This site on large ribosomal subunit protein uL24 asks a binder to handle mixed chemistry. Acidic and basic side chains lie among small hydrophobic patches on strands and loops, so a charge that suits one neighbour may repel another, and any polar group that is buried needs a partner to replace water.

Target sequence: MSRIKTHVKAGDQVEVIAGNHRGKKGKVLSVDAKKNQVVVEGVRVMKKTVRRSEENPEGGILDKDGPIHLSNVKKVG

Starting nanobody (VHH): QLQLVESGGGLVQAGGSMRLSCAASRNIDYYTVGWHRQAPGKQRELVAKIRRERIKYADSVKGRFTISRDNTKNTVYLQMNSLKVEDTAVYYCAARDTYTEKRYWGQGTQVTVSS

Predicted complex (target, then binder):
């Protein structure tokens, strides 16, 4: 069975051309071809509240990169 | 596995300056990287963090400490000026992957500020 091909891969620089994040740019962190999703650094930055712990000693509100649809991005550069 | 190695700690007089370095074993462009510190008997606390161009400092170090990074060397720096005895602690480098949420810690470097 052939590997699913996508127009972007991890490491690519992309621009968001559609959707709520249109106009943002960033580096692809991961691609989930089966879900048609891509995670682009700094594009969909979600906020996650965490309590203080050994893993997160500062606690509070931390950033988390979230997915956007593959069709919303194009490779640049 | 990301590895972080701190260096540059030591003994310094109050009012003095010191620069800490954190060398990463691979590219860290897309991590949130920063410094935490832990004084004896106290909880570890954030000192400064940087992700790309976004920087945050603890209120206690604003105006005195500067975090910066050199992505060509996979290294993050903490320039500490106007040091106070209260800055005495073990300083830890940390990197957090904002996608996986995994955090990596260095072994720490001692900074001692004498009066």

Numbering runs sequentially along each chain, not by an antibody scheme, and residues are the binder's unless marked as the target's. All structures and binding effects are computed, so experiments might disagree. Each trial builds on the current lead, the best design so far, and is compared with it.

Trial 1 pairs Y31L in CDR1 with R51H in CDR2. Y31 has no stable contact, while R51 forms salt bridges with target E41, D63 and D65. In summary, the prediction is a large setback. The variant cannot be placed reliably on the target. Lost charge pairing may contribute, but the swaps cannot be judged separately.

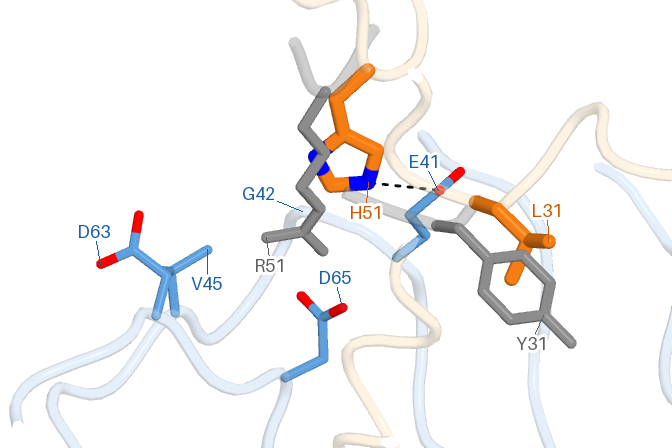
R51H and Y31L with target E41, G42, V45, D63 and D65, showing old side chains in gray, new ones in orange and target residues in blue. Throughout, dashed lines are the polar contacts of just the one model drawn; the description keeps to bonds found in a majority of the models.

Trial 2 combines R51Y, at that same arginine, with Y99D in CDR3. Y99 rests against target L29, S30 and V39, and hydrogen-bonds to target S30 and, through its backbone, target K64. If these swaps were made, binding would probably be badly compromised. No dependable binding geometry emerges. A carboxylate may suit that hydrophobic patch poorly, though either swap could be responsible.

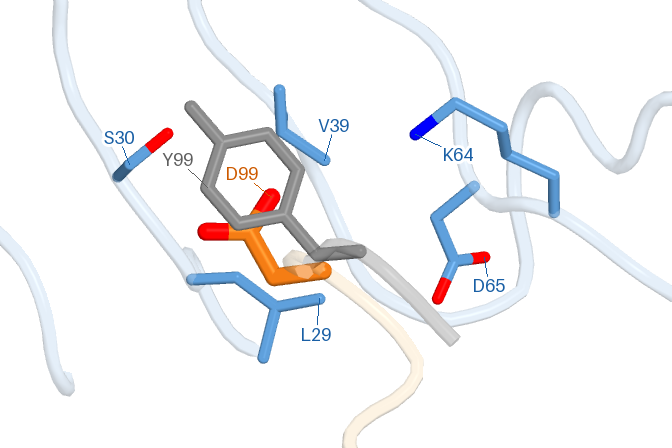
Y99D laid onto the earlier design's pose, with target L29, S30, V39 and K64.

Trial 3 makes R52E in CDR2 and R103S in CDR3. R52 forms a salt bridge with target E41. R103 forms one with target E58 and hydrogen-bonds to target N56 and the backbone of target E55. Once both are introduced, the nanobody is predicted to bind far more weakly. Its placement is uncertain; removing positive charge beside these glutamates is a plausible cause.

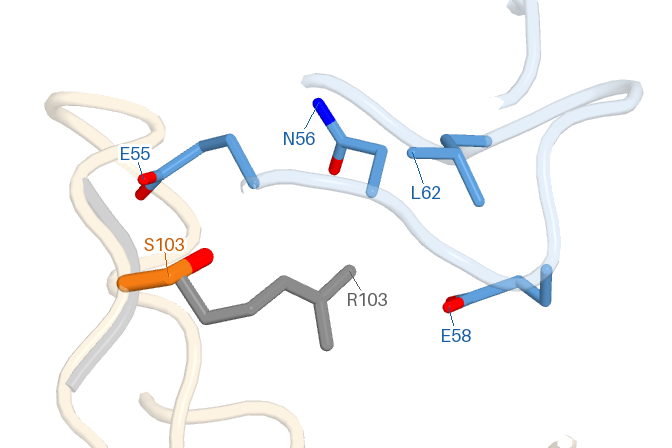
R103S laid onto the earlier design's pose, with target E55, N56, E58 and L62.

Trial 4 makes R103Y alone, replacing the arginine that contacts the target's E55 to E58 loop. The swap is a predicted gain for binding and joins the current lead. Y103 lies against target N56 and hydrogen-bonds to target E58. K49 now touches that glutamate, H36 loses its hydrogen bond to it, and R51 gives up its bridge to target E41. The ring may offer the loop a firmer surface while retaining a polar group.

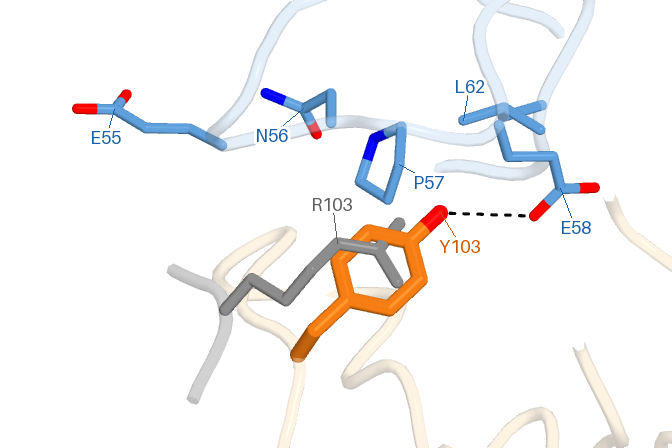
R103Y with target E55, N56, P57, E58 and L62.

Trial 5 makes R52L. In the current lead, R52 only grazes target E41. The computed verdict is a large setback. L52 brushes target G42, Y30 gains contact with that glycine, and R51 gains a salt bridge with target D63. These contacts do not explain the loss.

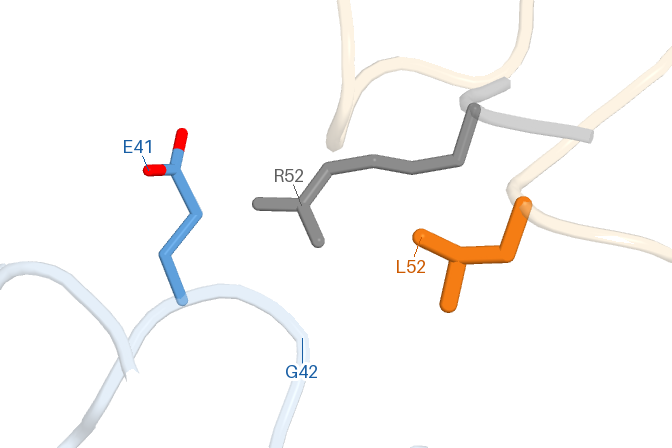
R52L with target E41 and G42.

Trial 6 joins D29E in CDR1 to R51H. D29 skims target E41, and R51 forms a salt bridge with target D65. With these swaps, binding would probably be compromised. E29 and H51 each make only glancing contact with target E41. The likely cost is a salt bridge lost with nothing in return, although D29E may contribute.

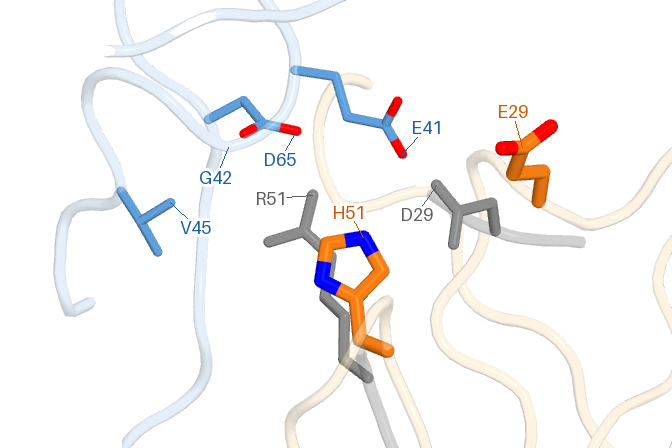
R51H and D29E with target E41, G42, V45 and D65.

Trial 7 makes R52L and K56N, both in CDR2. R52 lightly touches target E41, and K56 has no lasting contact. Once they are introduced, the modelled binder becomes much weaker. L52 just reaches target G42, and N56 finds no partner. The result resembles R52L alone, again with no clear structural cause.

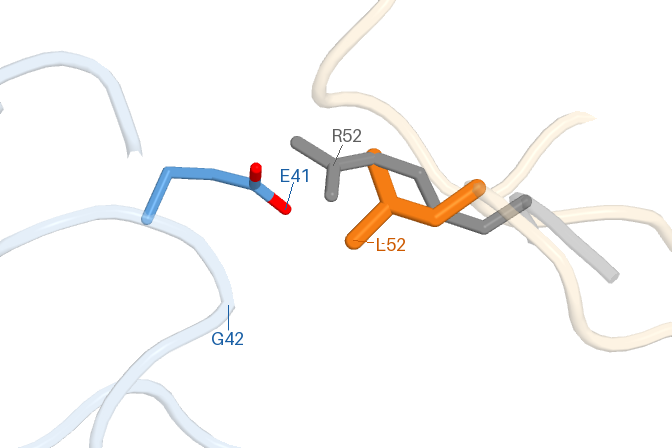
R52L with target E41 and G42.

Trial 8 combines R54H in CDR2 with Y99Q. R54 sits near the like charge of target K47, while Y99 covers target S30 and V39. The pair is a large predicted loss for binding. H54 has no stable contact, and K49 no longer rests on target E58. Q99 keeps the hydrogen bonds to target S30 and K64 but loses the ring's packing, which may matter, though its effect is not isolated.

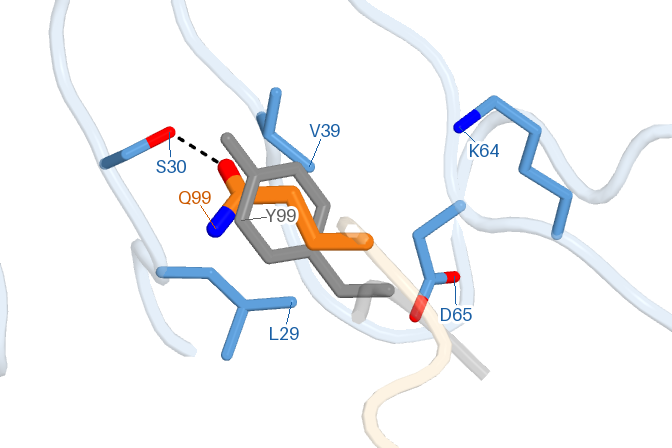
Y99Q with target L29, S30, V39 and K64.

Trial 9 makes R96Y and Y103R in CDR3. R96 lies along target L62 and hydrogen-bonds to the backbone of target D63; Y103 engages target N56 and E58. The prediction amounts to a major setback. No reliable complex is found. Undoing the earlier gain probably contributes, and tyrosine may be unable to reproduce the bond made by R96.

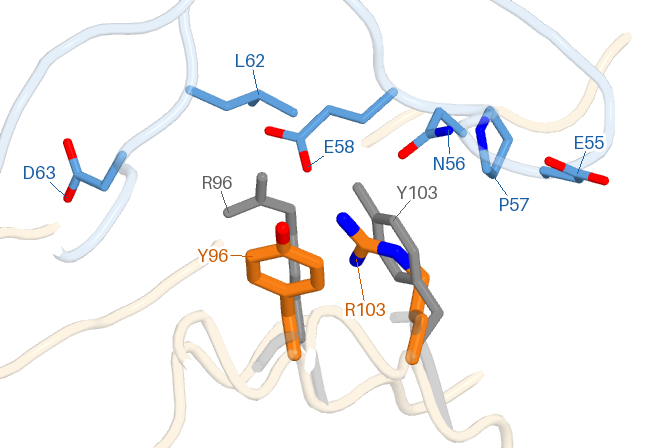
Y103R and R96Y laid onto the earlier design's pose, with target N56, E58, L62 and D63.

Trial 10 makes E101D in CDR3. E101 lies against target K48 and K64, forming a salt bridge with the former. If this swap were made, binding would probably suffer greatly. D101 forms salt bridges with both lysines but no longer packs against them. Glutamate's extra methylene seems to provide a fit that more charge pairing cannot replace.

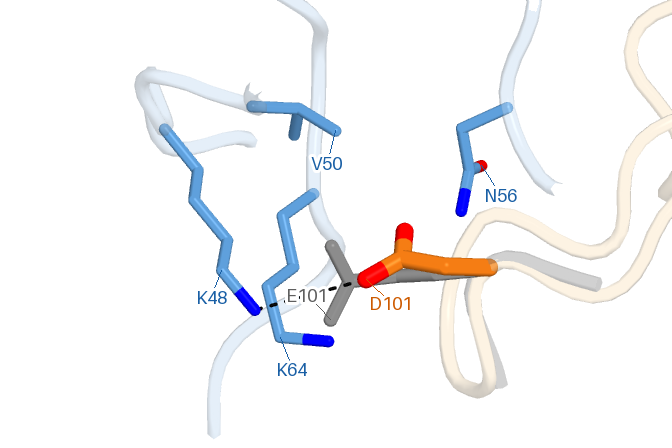
E101D with target K48, V50, N56 and K64.

Trial 11 makes Y99L, at the tyrosine that covers target V39 and hydrogen-bonds to target S30. Once it is introduced, the nanobody is expected to be a weaker binder. L99 retains contact with target V39 and the backbone bond to target K64, but loses target S30. Hydrophobic bulk apparently does only part of tyrosine's job.

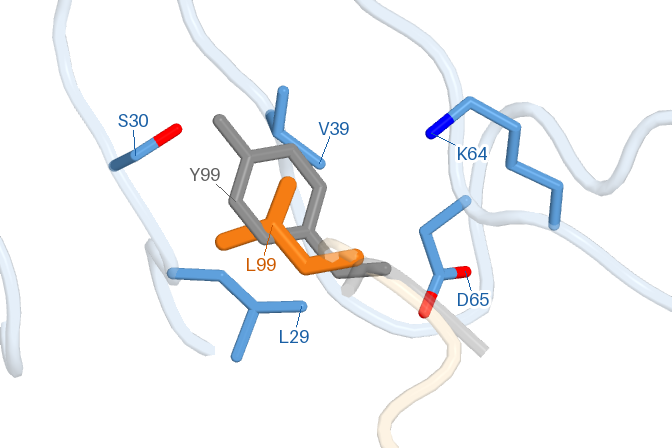
Y99L with target L29, S30, V39 and K64.

Trial 12 pairs T98I with Y103N in CDR3. T98 touches target D63 and bonds to target D65 both backbone to backbone and through a further hydrogen bond; Y103 meets target N56 and E58. Together they are a large computed loss for binding. The binding geometry is unresolved. Isoleucine lacks the hydroxyl and asparagine the ring, and either absence could matter.

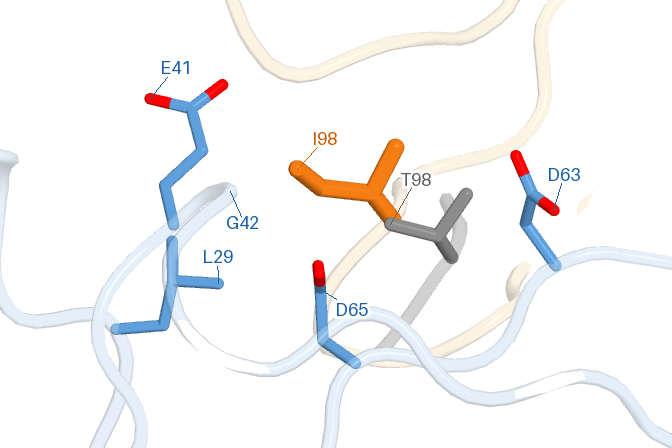
T98I laid onto the earlier design's pose, with target E41, D63 and D65.

Trial 13 makes Y99I and Y103L, replacing the tyrosines that hydrogen-bond to target S30 and E58, respectively. In sum, a severe setback is predicted. The variant has no trustworthy placement. Branched aliphatic groups offer neither flat faces nor hydroxyls, which could hurt at either position.

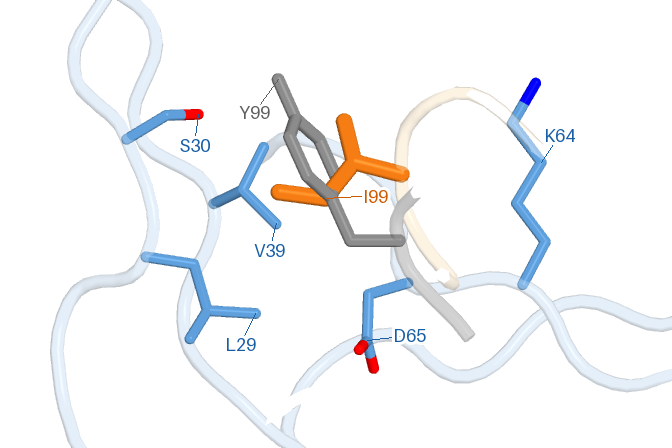
Y99I with target L29, S30, V39 and K64.

Trial 14 combines K49P in CDR2 with Y99N. K49 forms a salt bridge with target E58, and Y99 sits on target S30 and V39. Were both made, binding would probably be greatly impaired. No convincing arrangement results. Proline removes a charge and may distort the backbone, while asparagine may leave the patch uncovered.

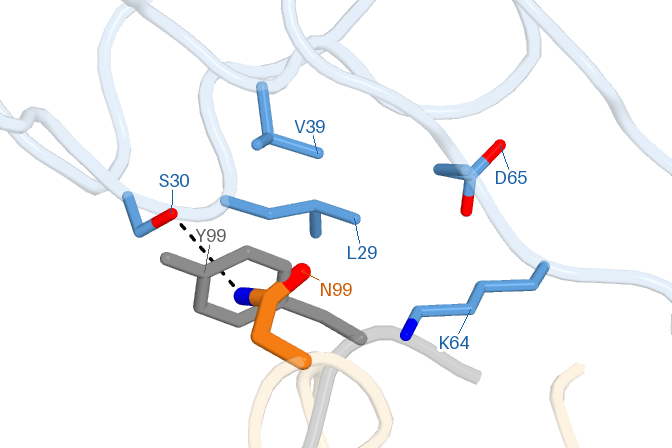
Y99N with target L29, S30, V39 and K64.

Trial 15 brings R51H and R52L together. R51 pairs with target D65, and R52 grazes target E41. Once both are introduced, the nanobody is predicted to bind more tightly, and it becomes the current lead. H51 nestles against target V45 and D63 and hydrogen-bonds to the latter, while L52 brushes target G42 and V45. Y30 gains contact with target G42 and H36 with target E58, although D97 approaches the like charge of target D65. Both swaps featured in earlier setbacks, so they seem to depend on each other, perhaps because leucine lets the histidine settle in.

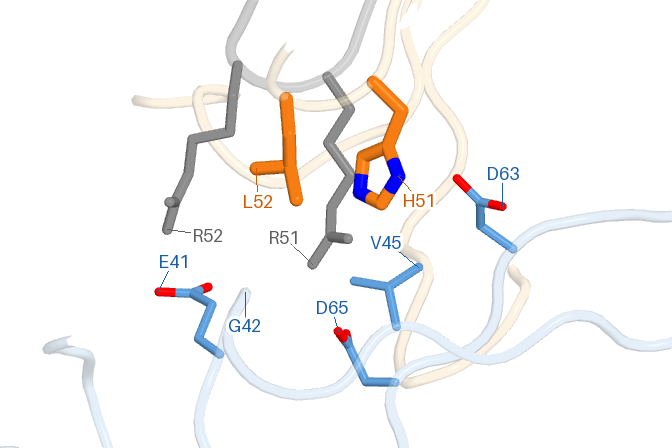
R51H and R52L with target E41, G42, V45, D63 and D65.

Trial 16 makes Y103R alone. Y103 now hydrogen-bonds to target N56 and E58 and rests on target N56 and P57. The swap is a large predicted loss for binding. The complex can no longer be modelled with confidence, suggesting that the ring suits this loop better than a flexible cation does, despite the nearby glutamates.

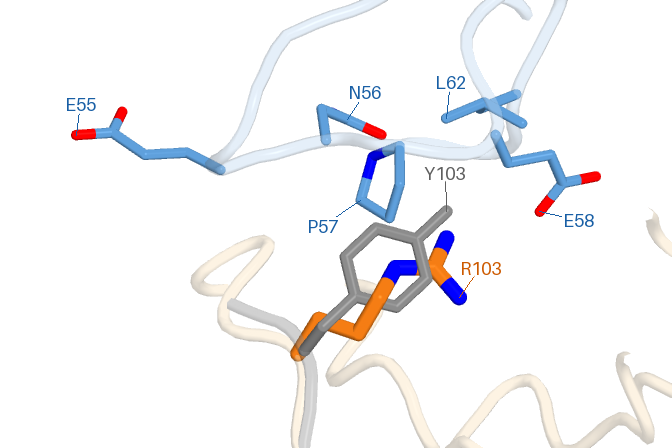
Y103R laid onto the earlier design's pose, with target E55, N56, P57 and E58.

Trial 17 makes Y30K in CDR1 and T98N. Y30 covers target E41 and G42, and T98 engages target D63 and D65. The predicted result is a large setback. K30 keeps only target E41, and N98 retains the backbone pairing with target D65 but not the additional hydrogen bond. H51 also loses target V45 and its bond to target D63, so one or both swaps may unsettle neighbouring contacts.

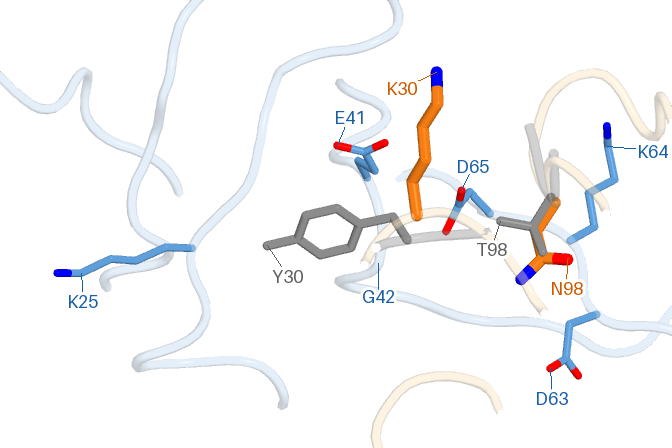
T98N and Y30K with target E41, G42, D63 and D65.

Trial 18 makes T32D in CDR1, where T32 scarcely reaches target D63. If it were made, binding would probably be about the same, and the current lead stays. D32 sits near the like charge of target D63, perhaps too peripherally for repulsion to cost much.

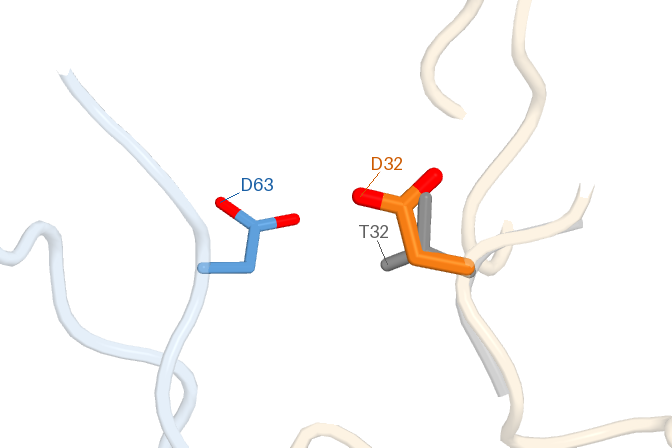
T32D with target D63.

The best design carries R103Y from trial 4 and R51H with R52L from trial 15. It is predicted to bind far better than the starting nanobody, with moderate confidence in the modelled interface.

Final sequence: QLQLVESGGGLVQAGGSMRLSCAASRNIDYYTVGWHRQAPGKQRELVAKIHLERIKYADSVKGRFTISRDNTKNTVYLQMNSLKVEDTAVYYCAARDTYTEKYYWGQGTQVTVSS

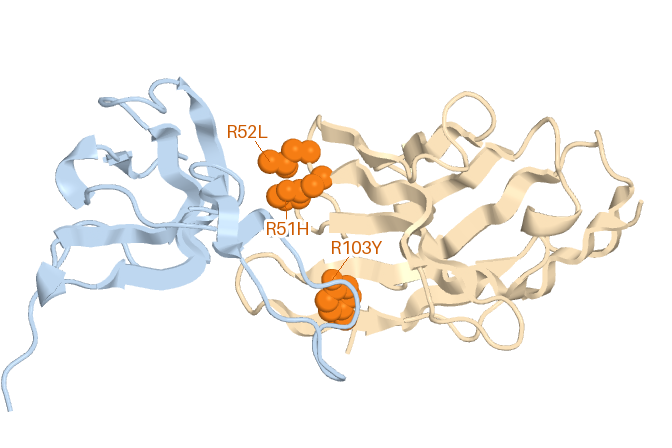
The whole final complex, with the target pale blue, the binder pale orange and the changed side chains H51, L52 and Y103 as orange spheres.

The predictions favor an interface built around CDR3, with side chains that combine packing and polar contacts. R96, T98 and Y99 hydrogen-bond along the target's L62 to D65 strand. Position 99 does best as tyrosine, covering target L29 and V39 while bonding to target S30, and position 101 as glutamate, long enough to lie against target K48 and K64. The target's N56 to E58 loop prefers tyrosine at 103, supported by K49 and framework residues H36, L46 and W105. Near target G42, V45 and D63, the favored arrangement is Y30 with H51 and L52 as a pair.

The predictions argue against shortening E101, replacing the tyrosines at 99 and 103, or introducing L52 without H51. They also caution against designing by charge alone: added salt bridges can accompany weaker predicted binding, while a like charge at lightly engaged position 32 is tolerated.